The target is a Sel1 repeat protein from Stappiaceae.

Target sequence: MIKALFKDEMGTHHNALTRLVTSLSCASVLTLLAFSSAHALDTNKSASAMAAVNQMANVTPQQALREGARAYYSGEKDKALSPLRYAAENGQAMAAWKLGRMYAQGDGVPEDDLQAFQYFSQVVREYSSDGPKARSAPFVASALVELGRYFLTGIGDSPVQQNTHKAREVFTYAASYFGDADAQYNLGIMYLNDKLPDYDRRLAARWLKLAAVKGHVGAQAKFGELLYFTEELTTARMTGLKWMTLARRQVVGGDNDAWIVSLHEKAFSLASEKERRKSAEWADAWLVKRGHVIASSN

Starting minibinder: MSYDLSDDELKKLREVLKDLRKRFDRGDSDDEIRKFWNENRDIIGKGMLFLMFPDPSSDEEKKEREKNKELLFKLALKVI

Folding the sequences together gives this model.
Amino acid sequence: MIKALFKDEMGTHHNALTRLVTSLSCASVLTLLAFSSAHALDTNKSASAMAAVNQMANVTPQQALREGARAYYSGEKDKALSPLRYAAENGQAMAAWKLGRMYAQGDGVPEDDLQAFQYFSQVVREYSSDGPKARSAPFVASALVELGRYFLTGIGDSPVQQNTHKAREVFTYAASYFGDADAQYNLGIMYLNDKLPDYDRRLAARWLKLAAVKGHVGAQAKFGELLYFTEELTTARMTGLKWMTLARRQVVGGDNDAWIVSLHEKAFSLASEKERRKSAEWADAWLVKRGHVIASSN
Amino acid sequence: MSYDLSDDELKKLREVLKDLRKRFDRGDSDDEIRKFWNENRDIIGKGMLFLMFPDPSSDEEKKEREKNKELLFKLALKVI
Repeated sequence: MIKALFKDEMGTHHNALTRLVTSLSCASVLTLLAFSSAHALDTNKSASAMAAVNQMANVTPQQALREGARAYYSGEKDKALSPLRYAAENGQAMAAWKLGRMYAQGDGVPEDDLQAFQYFSQVVREYSSDGPKARSAPFVASALVELGRYFLTGIGDSPVQQNTHKAREVFTYAASYFGDADAQYNLGIMYLNDKLPDYDRRLAARWLKLAAVKGHVGAQAKFGELLYFTEELTTARMTGLKWMTLARRQVVGGDNDAWIVSLHEKAFSLASEKERRKSAEWADAWLVKRGHVIASSN
Repeated sequence: MSYDLSDDELKKLREVLKDLRKRFDRGDSDDEIRKFWNENRDIIGKGMLFLMFPDPSSDEEKKEREKNKELLFKLALKVI
């Protein structure tokens, strides 16, 4: 029951739909513990919090989580907040994670990056030690990636400053301990940024490959690009074309995926007909082996 | 409050980090390091979190913590 409440957001987090929802780091969790202690006593929200508590009299945290999910998916997202906050305060990792995502995206609430950062920090603080096999692990890994993305940019008018070193640490933790594909992708992207002191194409390729093998579509495209367009890797060009073709097969070319379409078009324009055919066959076989339906319509 | 380990966990973490340092310094293979890491994966994961979120400490403790953090995060790719 509980796993199904947000299944659509969690079960696909390493494809194109999920890569925007995951990123950023653990480094200020301790700093934000001070913020969470002040959070419970907002003056103008006290009456609303009391009303929400009265509404949930005799309700377990698990029942509050279900009510929050019900309200959210019925389109009454503002009514999801009080049940989700109660559940998050009472040991429900999924509730804290969901609130973090709602604030990060302005989904049912005005966008508030600091509030999102605080909820993701709570998920990491309270559930990381459960380990990578715990039921909480997907939410911890997702929260770590979101924190890492916030450290890449910082949050304006807040104590969360841009800190690329901390972003890398948090992505490495999520990528290694949790094996999270989105973390592996983001870490690989950081190693491809030649404006950073840790620039390293070889390390980038290793992290991107790990994510690509797990089915991360952006990583498949980026790993393929690296292999195809690196002159020192001429023997890897065919492998690069295969990975880019695989990524292209899995996107429809919307705003977030246009770069993959353009990348593949560039590579295909340089490839022979035989190379194009082999790449298409390989990509289709890869998808069939992993239980994907080969798209007959797209 | 910082992310805390129990006294038993801290003792175990110190032993594991010392052993990892020795293995790295003497040039153990990636497979040997990965095996040791996986045998101690739980405490290493807790250690990575603990080391990322330190309490204020002496300058000497900060240096040791930073060295151990650099070791674990350097090895992370080798053990995947």

All structures and outcomes here come from computation, and none has been measured in an experiment.

## Round 1: Position 76

Swapping the binder's Ala76→Phe gives a predicted loss. Alanine, on helix 3, only grazes the target's Thr172, Ser176 and Trp207, and with phenylalanine the binder cannot be placed reliably. The space probably cannot hold a large ring.

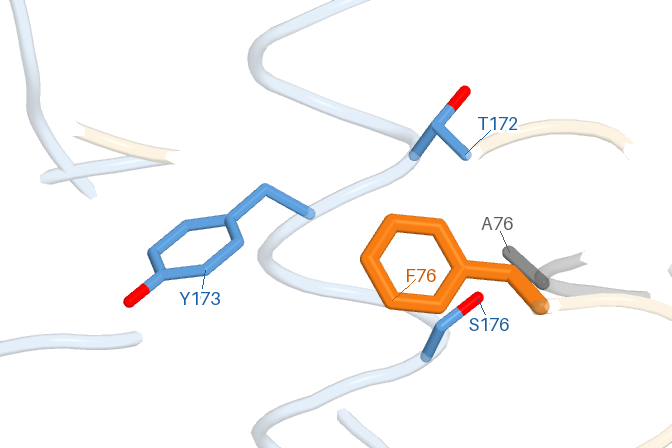
Ala76→Phe beside the target's Thr172, Tyr173 and Ser176, with the old side chain gray, the new one orange and target residues blue. These views use one predicted model apiece and draw its polar contacts as dashes; the text follows the consensus of the predictions, so the two can differ.

## Round 2: Positions 45 and 69

Gly45→Ala with Lys69→Val brings a large predicted loss, leaving no dependable pose. Gly45, on helix 2, lies lightly against the target's Tyr173 and Tyr177, where even a methyl group might crowd. Lys69, on helix 3, sits near the target's like-charged Lys166 but forms a salt bridge with Glu169, which valine cannot do. Either swap could be responsible.

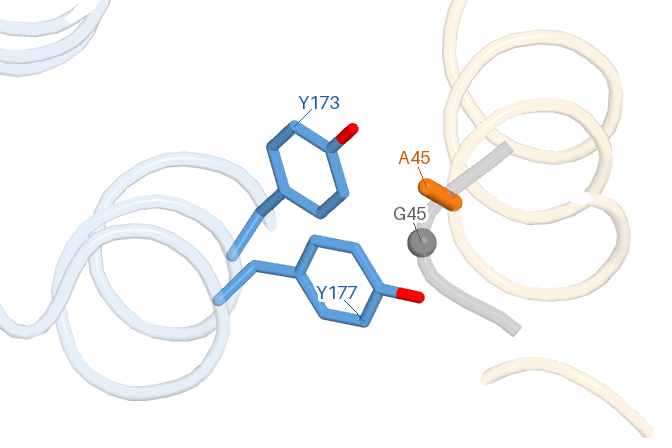
Gly45→Ala with the target's Tyr173 and Tyr177.

## Round 3: Positions 48, 49, 53 and 76

Met48→Val, Leu49→Tyr, Phe53→Leu and Ala76→Met together produce a large predicted loss. Met48 and Leu49, on helix 2, both rest against the target's Tyr173, and Leu49 also reaches Ser128. Phe53 has no consistent contact. The variant's placement is uncertain, perhaps because the Tyr173 patch is reshaped or position 76 is enlarged again.

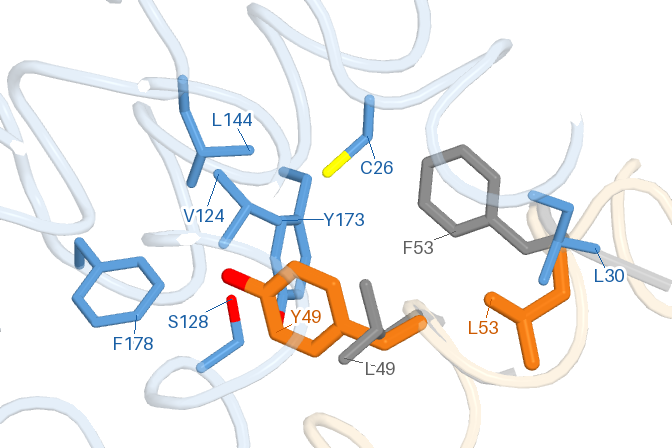
Leu49→Tyr and Phe53→Leu, overlaid on the earlier pose, near target residues including Val124, Ser128 and Tyr173.

## Round 4: Position 41

Arg41→Ile yields a predicted gain. Arginine, on helix 2, hydrogen-bonds to the backbone of the target's Ser176, whereas isoleucine leans against Tyr177. Elsewhere, the binder's Glu66 picks up a hydrogen bond to the target's His165. Covering an aromatic ring with a nonpolar side chain seems worth more here than arginine's bond, which must compete with water. This variant becomes the best design so far.

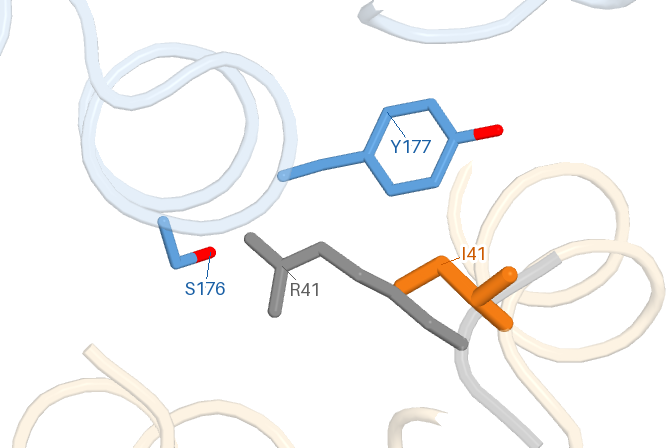
Arg41→Ile beside the target's Ser176 and Tyr177.

## Round 5: Positions 52 and 73

A large predicted loss follows Met52→Trp with Phe73→Ser. Met52, on helix 2, lies against the target's Glu169 and Tyr173 and makes a backbone hydrogen bond to Lys166. Phe73, on helix 3, covers Glu169 and Thr172. No trustworthy pose remains: tryptophan may be too bulky, serine too small and polar, or both.

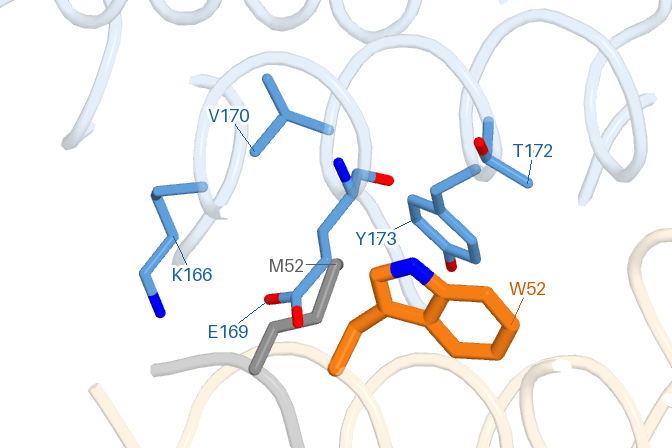
Met52→Trp among the target's Lys166, Glu169, Val170, Thr172 and Tyr173.

## Round 6: Position 80

Trimming the binder's last residue, Ile80→Ala, gives a predicted gain. Isoleucine touches the target's Ser176, Trp207 and Leu210, while alanine keeps Ser176 and Trp207. Losing a contact does not explain the improvement, though a smaller residue may settle more easily. The swap is carried forward.

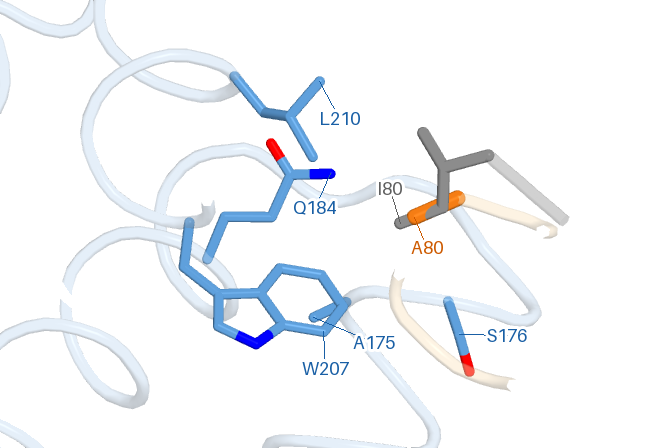
Ile80→Ala near target residues including Ser176, Trp207 and Leu210.

## Round 7: Positions 3 and 69

Pairing Tyr3→Phe with Lys69→Arg results in a predicted loss. In the binder's opening loop, phenylalanine keeps tyrosine's contact with the target's Arg125 and adds Val124. Arginine preserves the salt bridge to Glu169 and still lies near Lys166. The binder's Glu66 also stops crowding the like-charged Glu169. These changes look harmless or helpful, so they leave the loss unexplained.

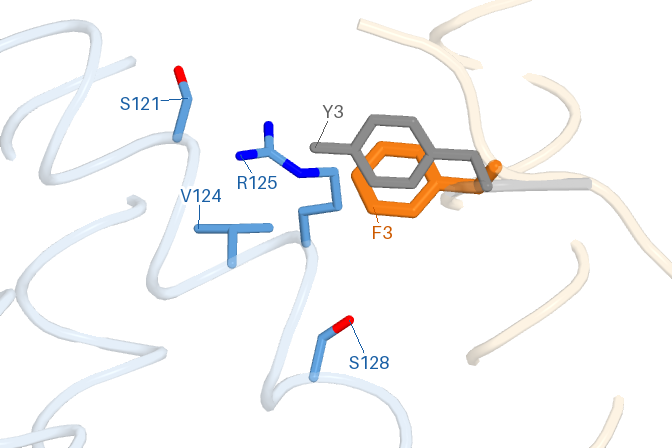
Tyr3→Phe beside the target's Ser121, Val124, Arg125 and Ser128.

## Round 8: Position 77

Leu77→Arg leads to a large predicted loss. Leucine, on helix 3, nestles against the target's Arg206 and Trp207. Arginine instead meets Tyr191 and makes a backbone hydrogen bond to Arg206, and the binder shifts. Its Ala80 also gains a backbone bond to Arg206, but Gly45 loses one to Tyr173 and Ala76 leaves Trp207. In this design, the new bonds apparently fail to repay the disturbed fit.

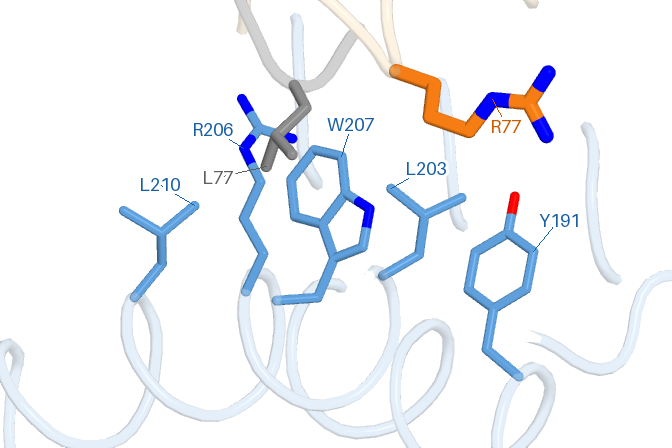
Leu77→Arg among the target's Tyr191, Leu203, Arg206, Trp207 and Leu210.

## Round 9: Positions 45, 55, 66 and 76

Gly45→Val, Asp55→Ile, Glu66→Leu and Ala76→Ser combine for a large predicted loss, with no settled placement. Valine adds bulk where glycine's backbone bonds to the target's Tyr173. Leucine cannot make Glu66's hydrogen bond to His165, and serine puts a polar group where alanine meets Trp207. Asp55, in a loop, has no lasting contact. Crowding at 45 would fit round 2 as well, but neither round isolates it.

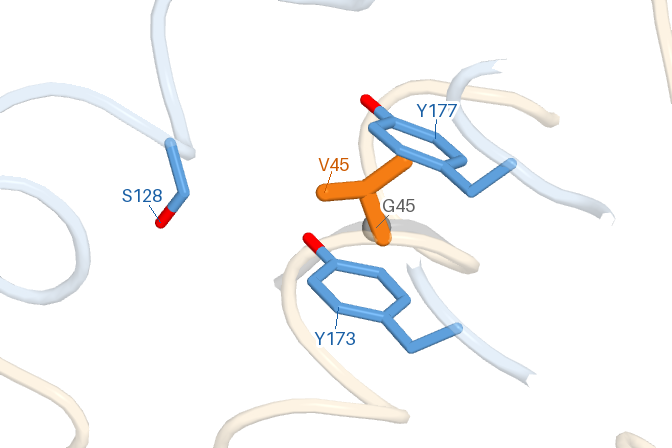
Gly45→Val, overlaid on the earlier pose, with the target's Ser128, Tyr173 and Tyr177.

## Round 10: Positions 55 and 73

With Asp55→Glu and Phe73→Met comes a predicted gain. Neither acid at 55 holds a steady contact with the target. Phenylalanine now covers the target's Arg168, Glu169 and Thr172, and methionine retains Arg168 and Glu169. Its flexible chain may follow their long side chains better than a rigid ring, although the credit cannot be divided between the swaps. Both join the best design so far.

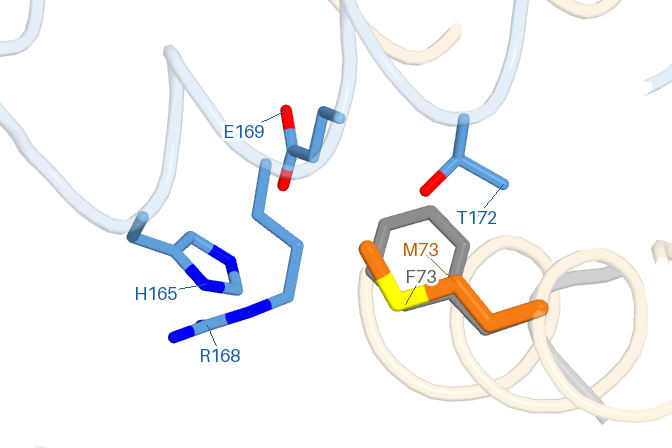
Phe73→Met with the target's His165, Arg168, Glu169 and Thr172.

## Round 11: Positions 66 and 79

Glu66→Arg and Val79→Ile, both on helix 3, cause a large predicted loss. Reversing the charge near the target's Glu169 looks attractive, yet arginine finds no stable partner and the His165 hydrogen bond disappears. Isoleucine loses valine's faint touch on Ser176. As the binder shifts, its Met73 trades Arg168 for Thr172, Ile41 leaves Pro132 and Ala76 leaves Trp207. Contacts seem to be shed with too little in return.

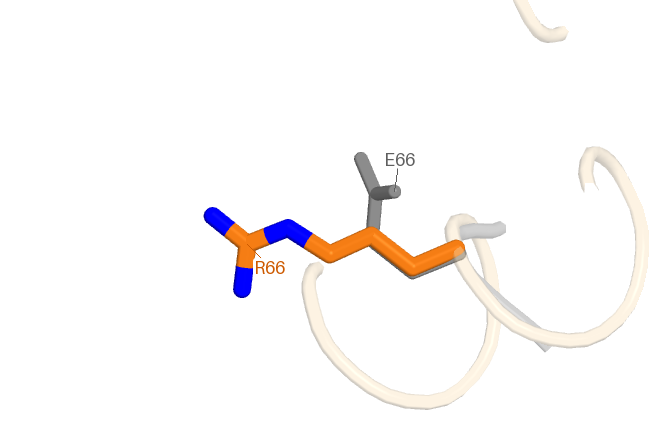
Glu66→Arg, with the old binder overlaid on the new pose and no target residue near enough to draw.

## Round 12: Positions 33, 54, 77 and 79

Ile33→Leu, Pro54→Gly, Leu77→Arg and Val79→Met together deliver a predicted gain. Positions 33 and 54 have no regular target contact before or after. Arg77 gives up leucine's packing against the target's Arg206 and Trp207 and only brushes Tyr191, Leu203 and Trp207. Met79 rests on Ser176, which valine scarcely reaches.

The binder shifts, with the same changes at Ile41, Met73 and Ala76 as in round 11, but now its Trp37 settles against the target's Ser176 and Tyr177. This added packing may explain the gain, and may be why Arg77, costly alone in round 8, is tolerated. No single swap can claim the credit, and all four are kept.

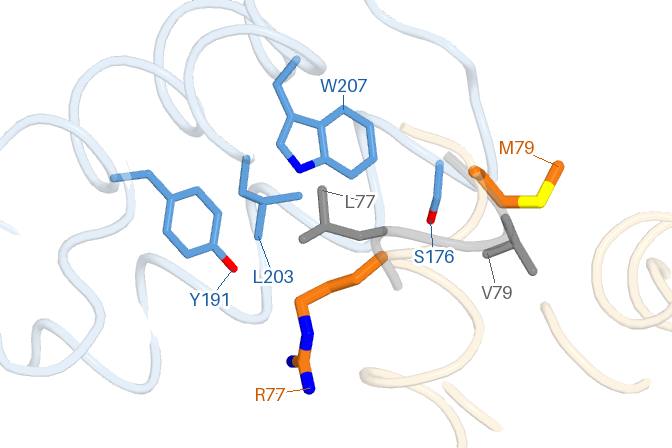
Leu77→Arg and Val79→Met, with the old binder overlaid on the new pose, beside the target's Ser176, Tyr191, Leu203 and Trp207.

## Round 13: Position 2

Ser2→Ala leaves the prediction essentially unchanged. Serine, in the opening loop, lies against the target's Arg125 and hydrogen-bonds to its backbone, while alanine merely skims it. That bond appears to contribute little. The best design so far keeps serine.

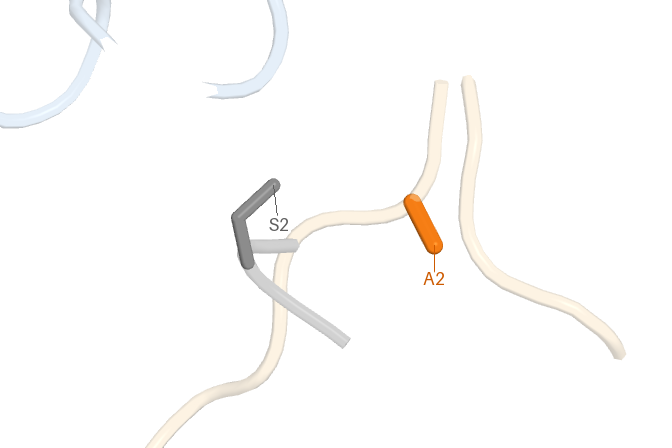
Ser2→Ala, with the old binder overlaid on the new pose and no target residue within drawing range.

## Round 14: Position 52

Met52→Pro incurs a large predicted loss. Methionine supplies packing against the target's Glu169 and Tyr173 and a backbone hydrogen bond to Lys166, and with proline no credible pose is found. Proline is short and lacks the backbone NH that helices rely on, so it probably both removes packing and distorts helix 2.

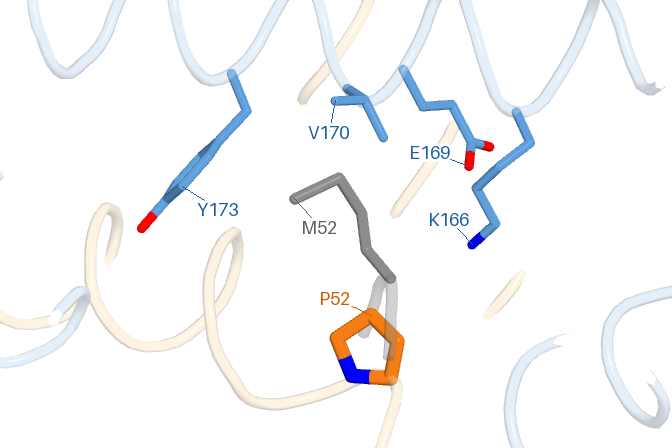
Met52→Pro, overlaid on the earlier pose, among the target's Lys166, Glu169, Val170 and Tyr173.

## What the target wants

The best design overall comes from round 12 and carries Ile33→Leu, Arg41→Ile, Pro54→Gly, Asp55→Glu, Phe73→Met, Leu77→Arg, Val79→Met and Ile80→Ala. It shows a large predicted gain over the start, with a confidently modelled interface.

Final sequence: MSYDLSDDELKKLREVLKDLRKRFDRGDSDDELRKFWNENIDIIGKGMLFLMFGEPSSDEEKKEREKNKELLMKLARKMA

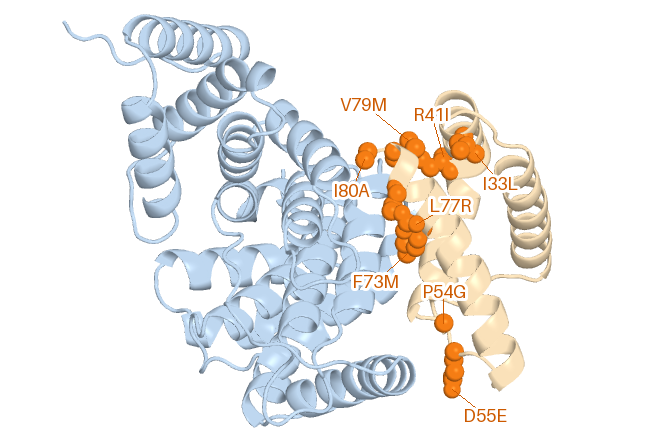
The whole final complex, with the target pale blue, the binder pale orange and side chains that differ from the start as orange spheres.

The predictions favor nonpolar cover for the target's Tyr173, Ser176 and Tyr177, supplied by the binder's Trp37, Ile41, Met48, Leu49, Met52 and Met79. Around the target's Glu169, they favor flexible methionines at binder positions 52 and 73, with Lys69 providing a salt bridge. Small residues suit the binder's position 80, next to the target's Trp207, and apparently positions 45 and 76 as well. The preferences at 45, 48, 49, 69, 73 and 79 rest only on combined swaps, and Trp37 is never varied.

The predictions argue against a large ring at 76, proline at 52, and arginine at 77 introduced alone. They also caution against chasing hydrogen bonds: Ser2's is dispensable, and Arg41's is worth trading for nonpolar packing.